# Nanobody substitutions against a Nonomuraea STAS domain-containing protein

Target, a STAS domain-containing protein from Nonomuraea: MLRVTVRRDRSAVVVALKGELDLHTQPLAEDAFAQVLTETAPHPSGVIADLSELTFCDSTGLSALISARHRLAADGRPLVLAGVHDRVTQVLSLTGLDRVFGCYATVAEAASALDQDG

Starting nanobody, numbered sequentially along the chain: QVQLQESGGGLVQPGGSLRLSCAASGRIHRINIMSWFRQAPGKEREFVAVALIGDDYTFYADSVQGRFTVSRDDAKNTVYLQMNSLKPEDTAVYYCAILAMNPRGYEYVYWGQGTQVTVSS

The two are predicted to dock like this:
């Protein structure tokens, strides 16, 4: 089960993923990132995927995050990760994907980083 | 039991090329992500490249961008690292790692044993 919320936090857009990101729940995450791409309000400093309540992520989930990063970059918006922990940290580190994403301990830290380059 | 075997390492002159292979054997349903890492003497292991199998996505470390290329042969469950314009700084043991699903649907990370690449005259 995955719950996805989208909100603004200062100049960034936060996509929070709660639960399990896998083959069955991937469409919910894709829909949320697509929503960000269609909302052309004031140019945000970037997009933060808040993973602090993500309890499971497999290769399908990682693929969804990479795809979102690609699409957002084409729209001039960076995608960074916040709140990576436990199993998700292990998978990102062992596959090298933590080098692909900017990773931050908290949403507040990610938002601050995006504002500086805004 | 899944095993990874790298091959293709060796001694090469600066400016030369090598092609590394990483072959997976054992009970794997699907390989989903494959990465290359390297570790030079006295240094920490560093990321080299990653490929998402099936999505045609690759990403390279800045130090190898434009010189190294990841490719695959799905029929052989093998991923390759083509290394061109080699420099002494590329001397390292090269490791592949995969994220793969077993027949029961669980995903695990597996590492190879490493293959030595030495770039020197």
């Amino acid at each position: 089960m995955l719950r996805v919320t989208v909100r603004r936090d200062r100049s960034a857009v936060v996509v929070a993923l709660k639960g399990e990101l896998d083959l069955h729940t991937q469409p919910l995450a894709e829909d949320a990132f697509a929503q960000v791409l269609t909302e052309t309000a004031p140019h945000p400093s970037g997009v933060i995927a808040d993973l602090s309540e993500l309890t499971f992520c497999d290769s399908t989930g990682l693929s969804a995050l990479i795809s979102a990063r690609h699409r957002l970059a084409a729209d001039g918006r960076p995608l960074v990760l916040a709140g990576v922990h436990d199993r998700v940290t292990q998978v990102l580190s062992l596959t090298g994907l933590d080098r692909v994403f900017g990773c931050y301990a908290t949403v507040a830290e990610a938002a601050s980083a995006l504002d500086q380059d805004g | 039991q899944v095993q990874l075997q790298e091959s293709g390492g060796g001694l090469v002159q600066p400016g030369g090329s090598l092609r590394l292979s990483c072959a997976a054997s054992g009970r794997i349903h699907r390989i989903n992500i494959m990465s290359w890492f390297r570790q030079a003497p006295g240094k920490e292991r560093e990321f080299v490249a990653v490929a998402l199998i099936g999505d045609d996505y690759t990403f390279y470390a800045d130090s190898v961008q434009g010189r190294f290329t990841v490719s695959r042969d799905d029929a052989k469950n093998t991923v390759y690292l083509q290394m061109n314009s080699l420099k002494p700084e590329d001397t390292a043991v090269y490791y592949c790692a995969i994220l793969a699903m077993n027949p029961r649907g669980y995903e695990y990370v597996y590492w190879g044993q490493g293959t030595q690449v030495t770039v020197s005259s």

All structures and binding outcomes here are computed predictions, not measurements.

## Step 1: Leu52Met

Leu52Met, in the binder's CDR2, is predicted to improve binding and becomes the baseline. Leucine lies against the target's helical Ser63 and Ile66, whereas methionine reaches Leu62 and Ile66. Its longer, flexible chain may fit this hydrophobic patch better. The pose also shifts: the binder's Val50 meets target Thr95, while its Asn32 and Ser35 lose their hydrogen bonds to the target.

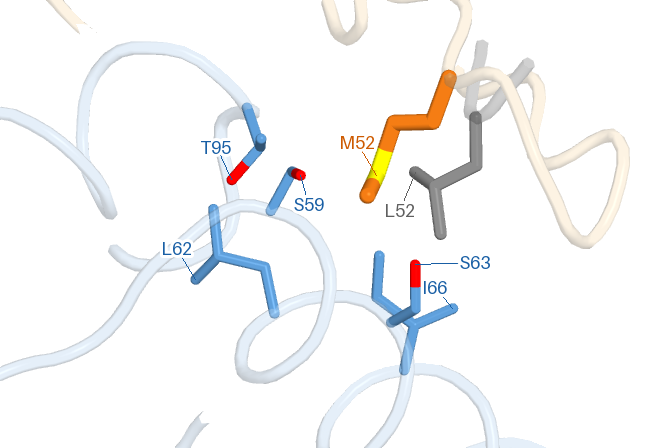
Leu52Met near target Leu62, Ser63 and Ile66, with the old side chain gray, the new one orange and target residues blue. The close-ups each come from a single predicted structure, whose polar contacts are dashed; a bond that most other predictions lack is treated as absent in the text.

## Step 2: Val109Phe

With Val109Phe in CDR3, the modelled interaction gets stronger, and the substitution is carried forward. Valine touches target Gln90 and Leu94; phenylalanine covers Leu94 and Thr95, plausibly burying more nonpolar surface. The pose moves again, restoring the hydrogen bonds from binder Asn32 to target Ser59 and from binder Ser35 to the backbone of target Thr95.

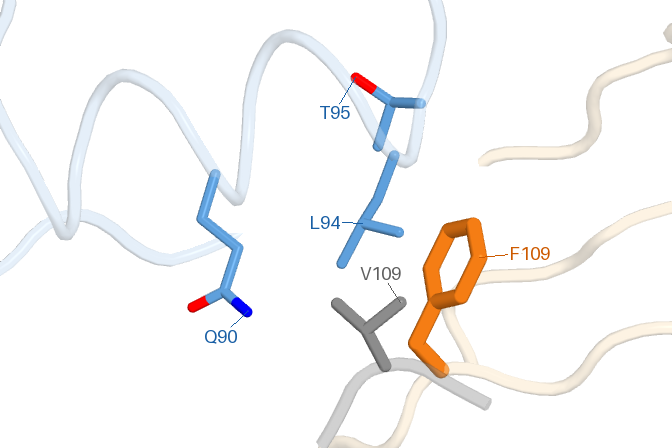
Val109Phe beside target Gln90, Leu94 and Thr95.

## Step 3: Asn32Thr + Met52Val + Tyr57His

Asn32Thr + Met52Val + Tyr57His gives a predicted loss, so the baseline stands. In CDR1, threonine still touches target Ser59 but lacks asparagine's hydrogen bond. In CDR2, valine no longer reaches target Leu62, and histidine gives up target Ser67 while keeping Ile66 and His70. Any of these could contribute.

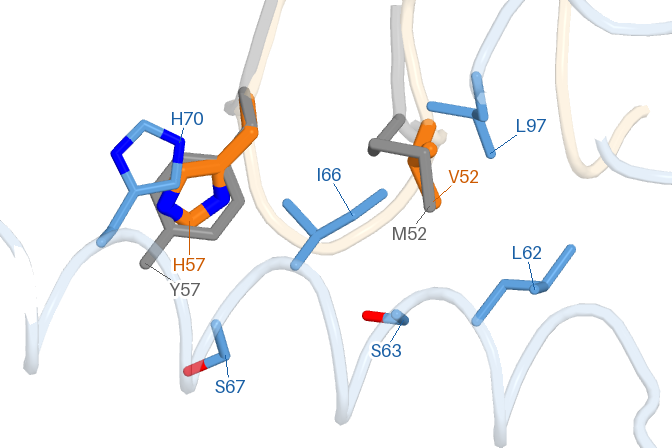
Met52Val and Tyr57His with target Leu62, Ile66, Ser67 and His70.

## Step 4: Ser35Leu

Ser35Leu in CDR1 brings a large predicted loss and is dropped. Serine hydrogen-bonds to the backbone of target Thr95. Leucine cannot make that bond and needs more room, which may be why the variant has no reliably modelled binding position.

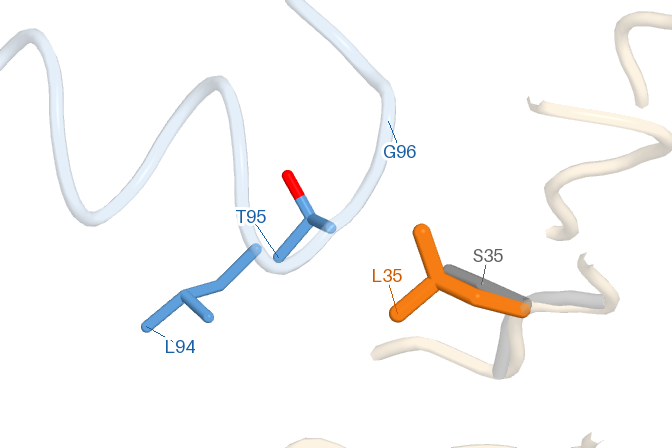
Ser35Leu, laid onto the earlier design's pose, near target Leu94, Thr95 and Gly96.

## Step 5: Phe109Ile

Phe109Ile is far inferior by the score, and phenylalanine stays. Isoleucine keeps target Leu94 but loses Thr95, and the binder's Met52 loses target Leu97. Since valine also trails phenylalanine here, a flat ring seems to suit this surface better than a branched aliphatic chain.

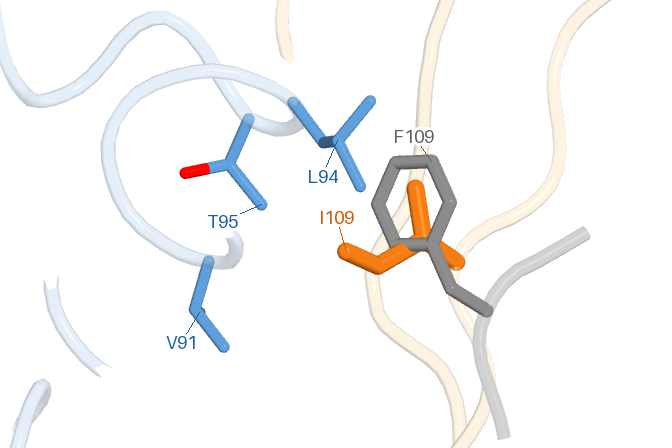
Phe109Ile beside target Val91, Leu94 and Thr95.

## Step 6: Ser35Gln

Ser35Gln is predicted to impair binding severely and is discarded. Serine's bond to the target's Thr95 backbone gives way to a complex that cannot be modelled with confidence. Glutamine can donate hydrogen bonds, yet it fares badly just as leucine does, suggesting that this position needs a short side chain.

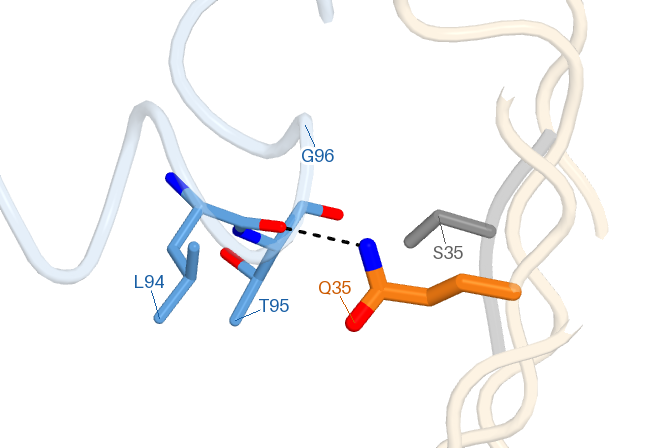
Ser35Gln near target Leu94, Thr95 and Gly96.

## Step 7: Asp55Leu + Tyr57Ile + Glu107Asp

With Asp55Leu + Tyr57Ile + Glu107Asp, the modelled interface improves, and all three enter the baseline. In CDR2, Leu55 trades aspartate's hydrogen bond to target Ser63 for packing along the helix at Ser63, Ile66 and Ser67. Ile57 touches only target His70, where tyrosine also reached Ile66 and Ser67.

In CDR3, Asp107 keeps glutamate's hydrogen bonds to the side chain and backbone of target Ser59, though it sits close to the like-charged target Asp58. The binder's Met101 gains target Thr60, while its Phe109 loses Thr95 and its Met52 loses Leu62. This step alone cannot divide the credit among the substitutions.

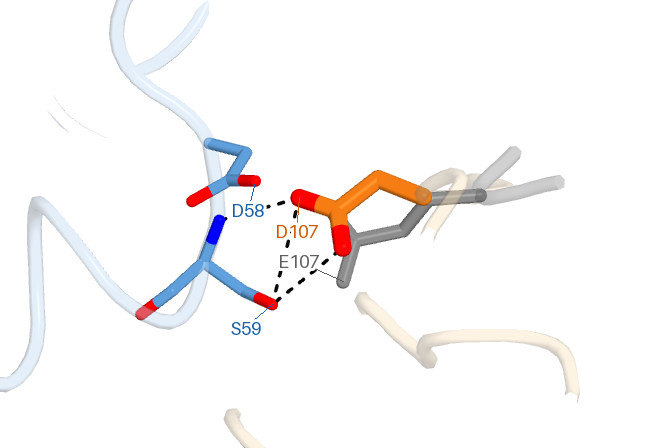
Glu107Asp next to target Asp58 and Ser59.

## Step 8: Met101Arg

Met101Arg in CDR3 leaves predicted binding about the same and is not adopted. Methionine rests against target Asp58 and Thr60. Arginine keeps Thr60 and forms a salt bridge with Asp58, while binder Asp107 stops packing against that residue. The cost of stripping water from the charges may cancel their attraction.

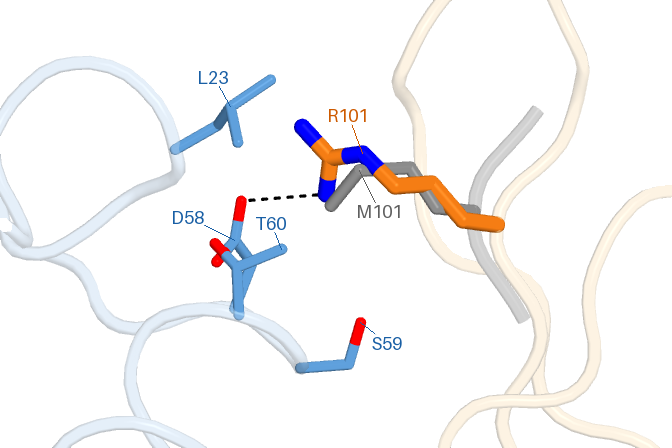
Met101Arg with target Leu23, Asp58, Ser59 and Thr60.

## Step 9: Phe109Pro

Under Phe109Pro, the modelled interface deteriorates sharply, so the baseline is retained. Phenylalanine covers target Leu94, whereas the proline variant finds no dependable placement. Proline removes the aromatic surface and restricts the backbone, possibly distorting CDR3.

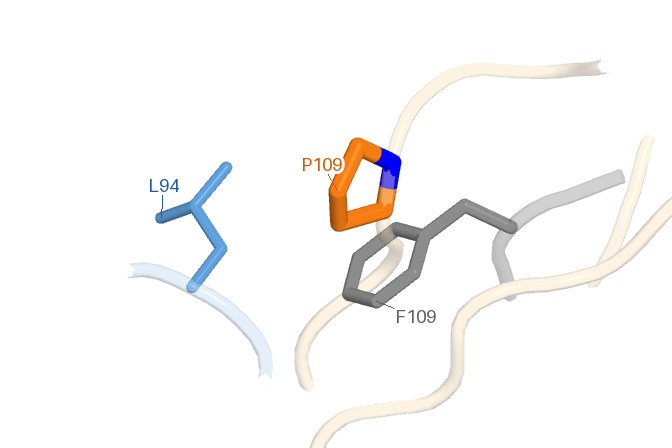
Phe109Pro beside target Leu94.

## Step 10: Phe59Met

Phe59Met in the binder's CDR2 produces a large predicted loss and is set aside. Phenylalanine spans target Ile66 and Val100. Methionine keeps both and adds His70, and neighbouring binder residues gain contacts too. The contacts therefore do not explain the loss, though a rigid ring may fill this space better than a flexible chain.

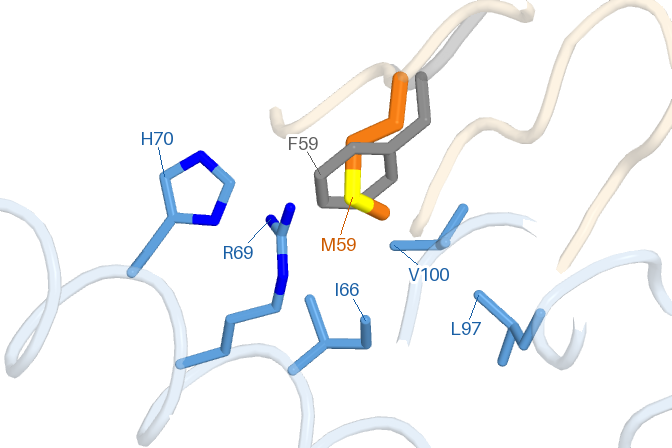
Phe59Met among target Ile66, Arg69, His70, Leu97 and Val100.

## Step 11: Leu55Ser + Asn102Asp + Asp107Glu

Leu55Ser + Asn102Asp + Asp107Glu makes the modelled interaction much weaker, and none is kept. Serine gives up leucine's packing on target Ser63, Ile66 and Ser67. Binder position 102, in CDR3, has no lasting target contact with either residue. Glu107 retains the hydrogen bonds to target Ser59 and stands clear of Asp58. The lost leucine packing is the likeliest cause, but it is not isolated here.

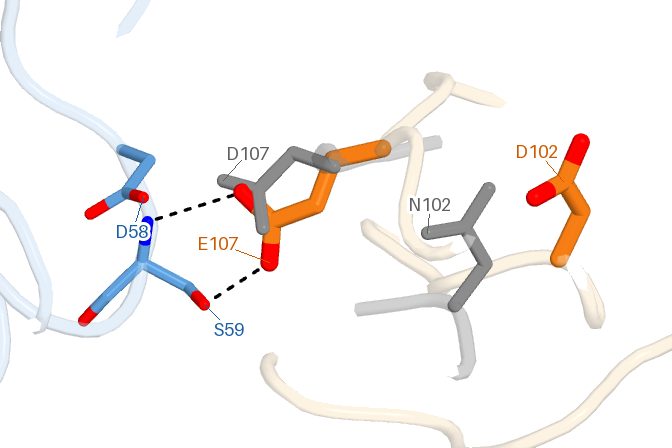
Asp107Glu and Asn102Asp, with target Asp58 and Ser59.

## Step 12: Leu55Ser

Leu55Ser alone is predicted to impair binding greatly, so leucine remains. Serine again makes no persistent contact with the target's Ser63, Ile66 and Ser67. The binder's Met52 also loses target Leu97, and its Met101 loses Thr60. This substitution is enough to give a loss like that of step 11, which suggests that nonpolar bulk against this helix matters.

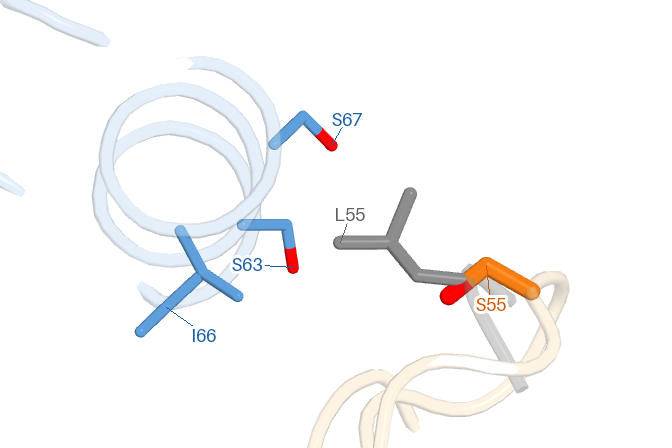
Leu55Ser facing target Ser63, Ile66 and Ser67.

## Step 13: Arg30Ser + Met101Arg + Tyr108His

Arg30Ser + Met101Arg + Tyr108His is level with the baseline by the score and does not replace it. Binder positions 30 (CDR1) and 108 (CDR3) stay out of regular contact with the target. Arg101 replaces methionine's packing with a salt bridge to target Asp58 and hydrogen bonds to Ser59 and Thr60. As in step 8, the added polar contacts come with no net predicted gain.

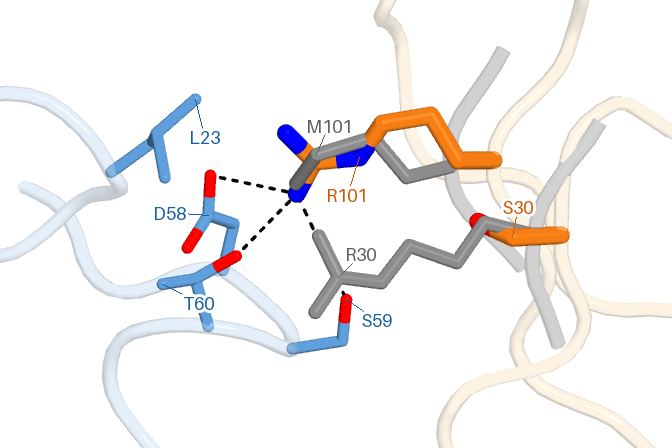
Met101Arg and Arg30Ser, with target Leu23, Asp58, Ser59 and Thr60.

## Step 14: Ile57Tyr

Ile57Tyr, a return to the starting residue, gives a large predicted loss and is rejected. Isoleucine touches target His70; tyrosine instead lies on Ile66 and hydrogen-bonds to Arg69. Meanwhile, the binder's Phe59 moves from target Ile66 to Arg99. Tyrosine may crowd that neighbour, at least with Leu55 present, so the new hydrogen bond could come at the expense of packing.

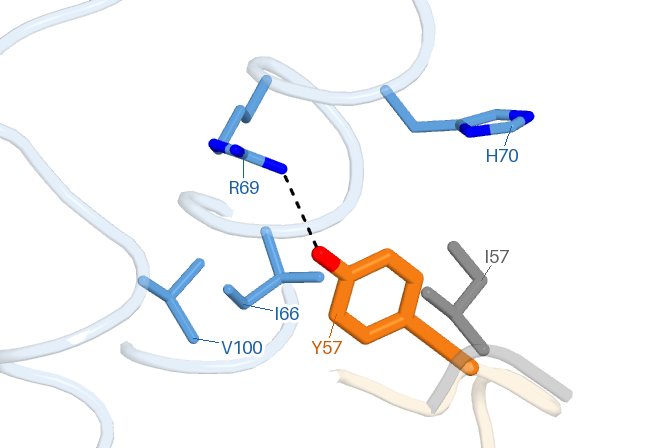
Ile57Tyr near target Ile66, Arg69, His70 and Val100.

## Step 15: Phe59Leu

With the binder substitution Phe59Leu, the modelled interface deteriorates badly, and the baseline holds. Leucine touches target Ile66 and Val100 just as phenylalanine does. Elsewhere, however, binder Phe37, Met52 and Leu55 lose target Leu94, Leu97 and Ile66, respectively. Together with the methionine result, this implies that the ring's size and shape matter beyond hydrophobicity alone.

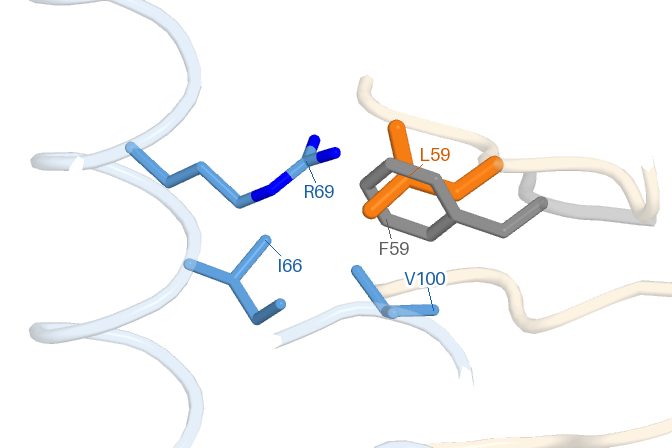
Phe59Leu beside target Ile66, Arg69 and Val100.

## Step 16: Ile33Phe + Val50Ile + Phe109His

Ile33Phe + Val50Ile + Phe109His is far inferior by the score and is not carried forward. In CDR1, Phe33 adds target Ser63 and Leu97 to isoleucine's Ser59, Leu62 and Thr95. In CDR2, Ile50 adds target Thr95 to Leu97, while His109 stays on target Leu94. Yet binder Phe37, Met52 and Leu55 each lose some packing. Central crowding or the more polar ring at 109 could be responsible; the effects cannot be separated.

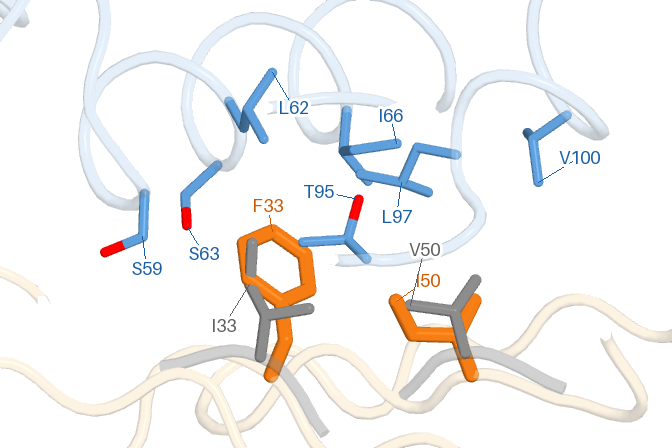
Ile33Phe and Val50Ile with target Ser59, Leu62, Ser63, Thr95 and Leu97.

## Step 17: Ile33Glu

Ile33Glu causes a large predicted loss and is not kept. Isoleucine nestles against target Ser59, Leu62 and Thr95, whereas glutamate leaves the binding arrangement uncertain. Burying a negative charge beside the target's Leu62 is probably costly.

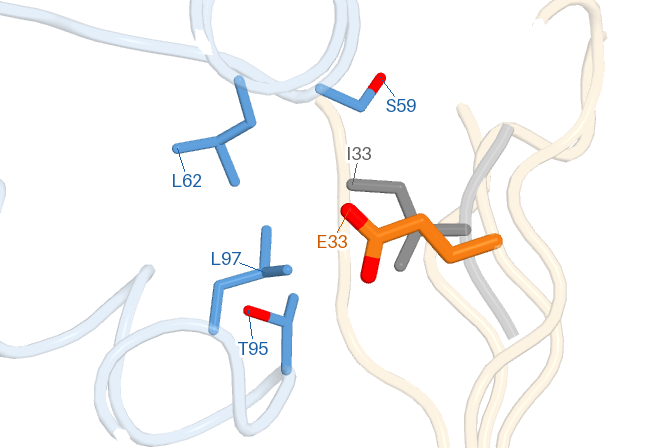
Ile33Glu, laid onto the earlier design's pose, near target Ser59, Leu62, Thr95 and Leu97.

## The resulting design

The best design is the baseline from step 7, carrying Leu52Met + Asp55Leu + Tyr57Ile + Glu107Asp + Val109Phe. It shows a large predicted gain over the start, with a confidently modelled interface.

Its sequence: QVQLQESGGGLVQPGGSLRLSCAASGRIHRINIMSWFRQAPGKEREFVAVAMIGLDITFYADSVQGRFTVSRDDAKNTVYLQMNSLKPEDTAVYYCAILAMNPRGYDYFYWGQGTQVTVSS

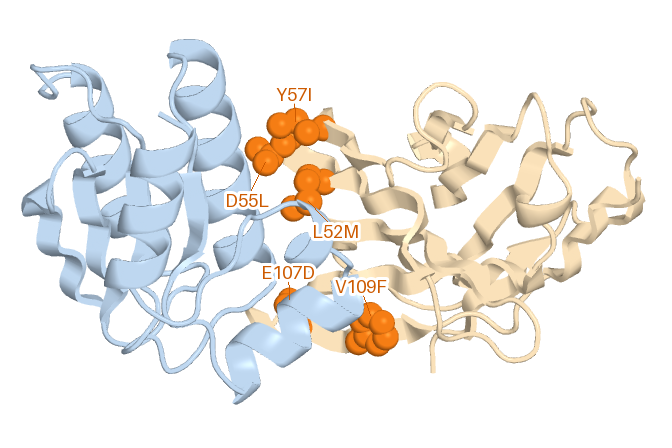
The whole final complex, with the target pale blue, the binder pale orange and side chains that differ from the start as orange spheres.

## What this target wants from a binder

The predictions favor close nonpolar packing over two largely helical stretches of the target, Ser59 to His70 and Leu94 to Val100. In the binder's CDR2, they favor flexible Met52 against target Ile66 and Leu97, Leu55 along Ser63 to Ser67, compact Ile57 at His70, and aromatic Phe59 across Ile66 and Val100. In CDR3, phenylalanine is the preferred residue at 109, over target Leu94. Binder Ile33 should stay nonpolar beside target Leu62. The binder's Val50, Leu99 and framework Phe37 and Phe47 complete the packing, though none is tested alone.

The polar anchors are binder Ser35, whose small hydroxyl side chain reaches the target's Thr95 backbone, and binder Asn32 and Asp107, which bond to target Ser59. Aspartate's advantage over glutamate at 107 is unproven, and binder position 101 accepts methionine or arginine about equally.

On the binder, the predictions argue against bulk at 35, a negative charge at 33, serine at 55, tyrosine at 57 alongside Leu55, and aliphatic replacements for Phe59 or Phe109. An added salt bridge or hydrogen bond does not by itself bring a predicted gain, so preserving the existing packing comes first.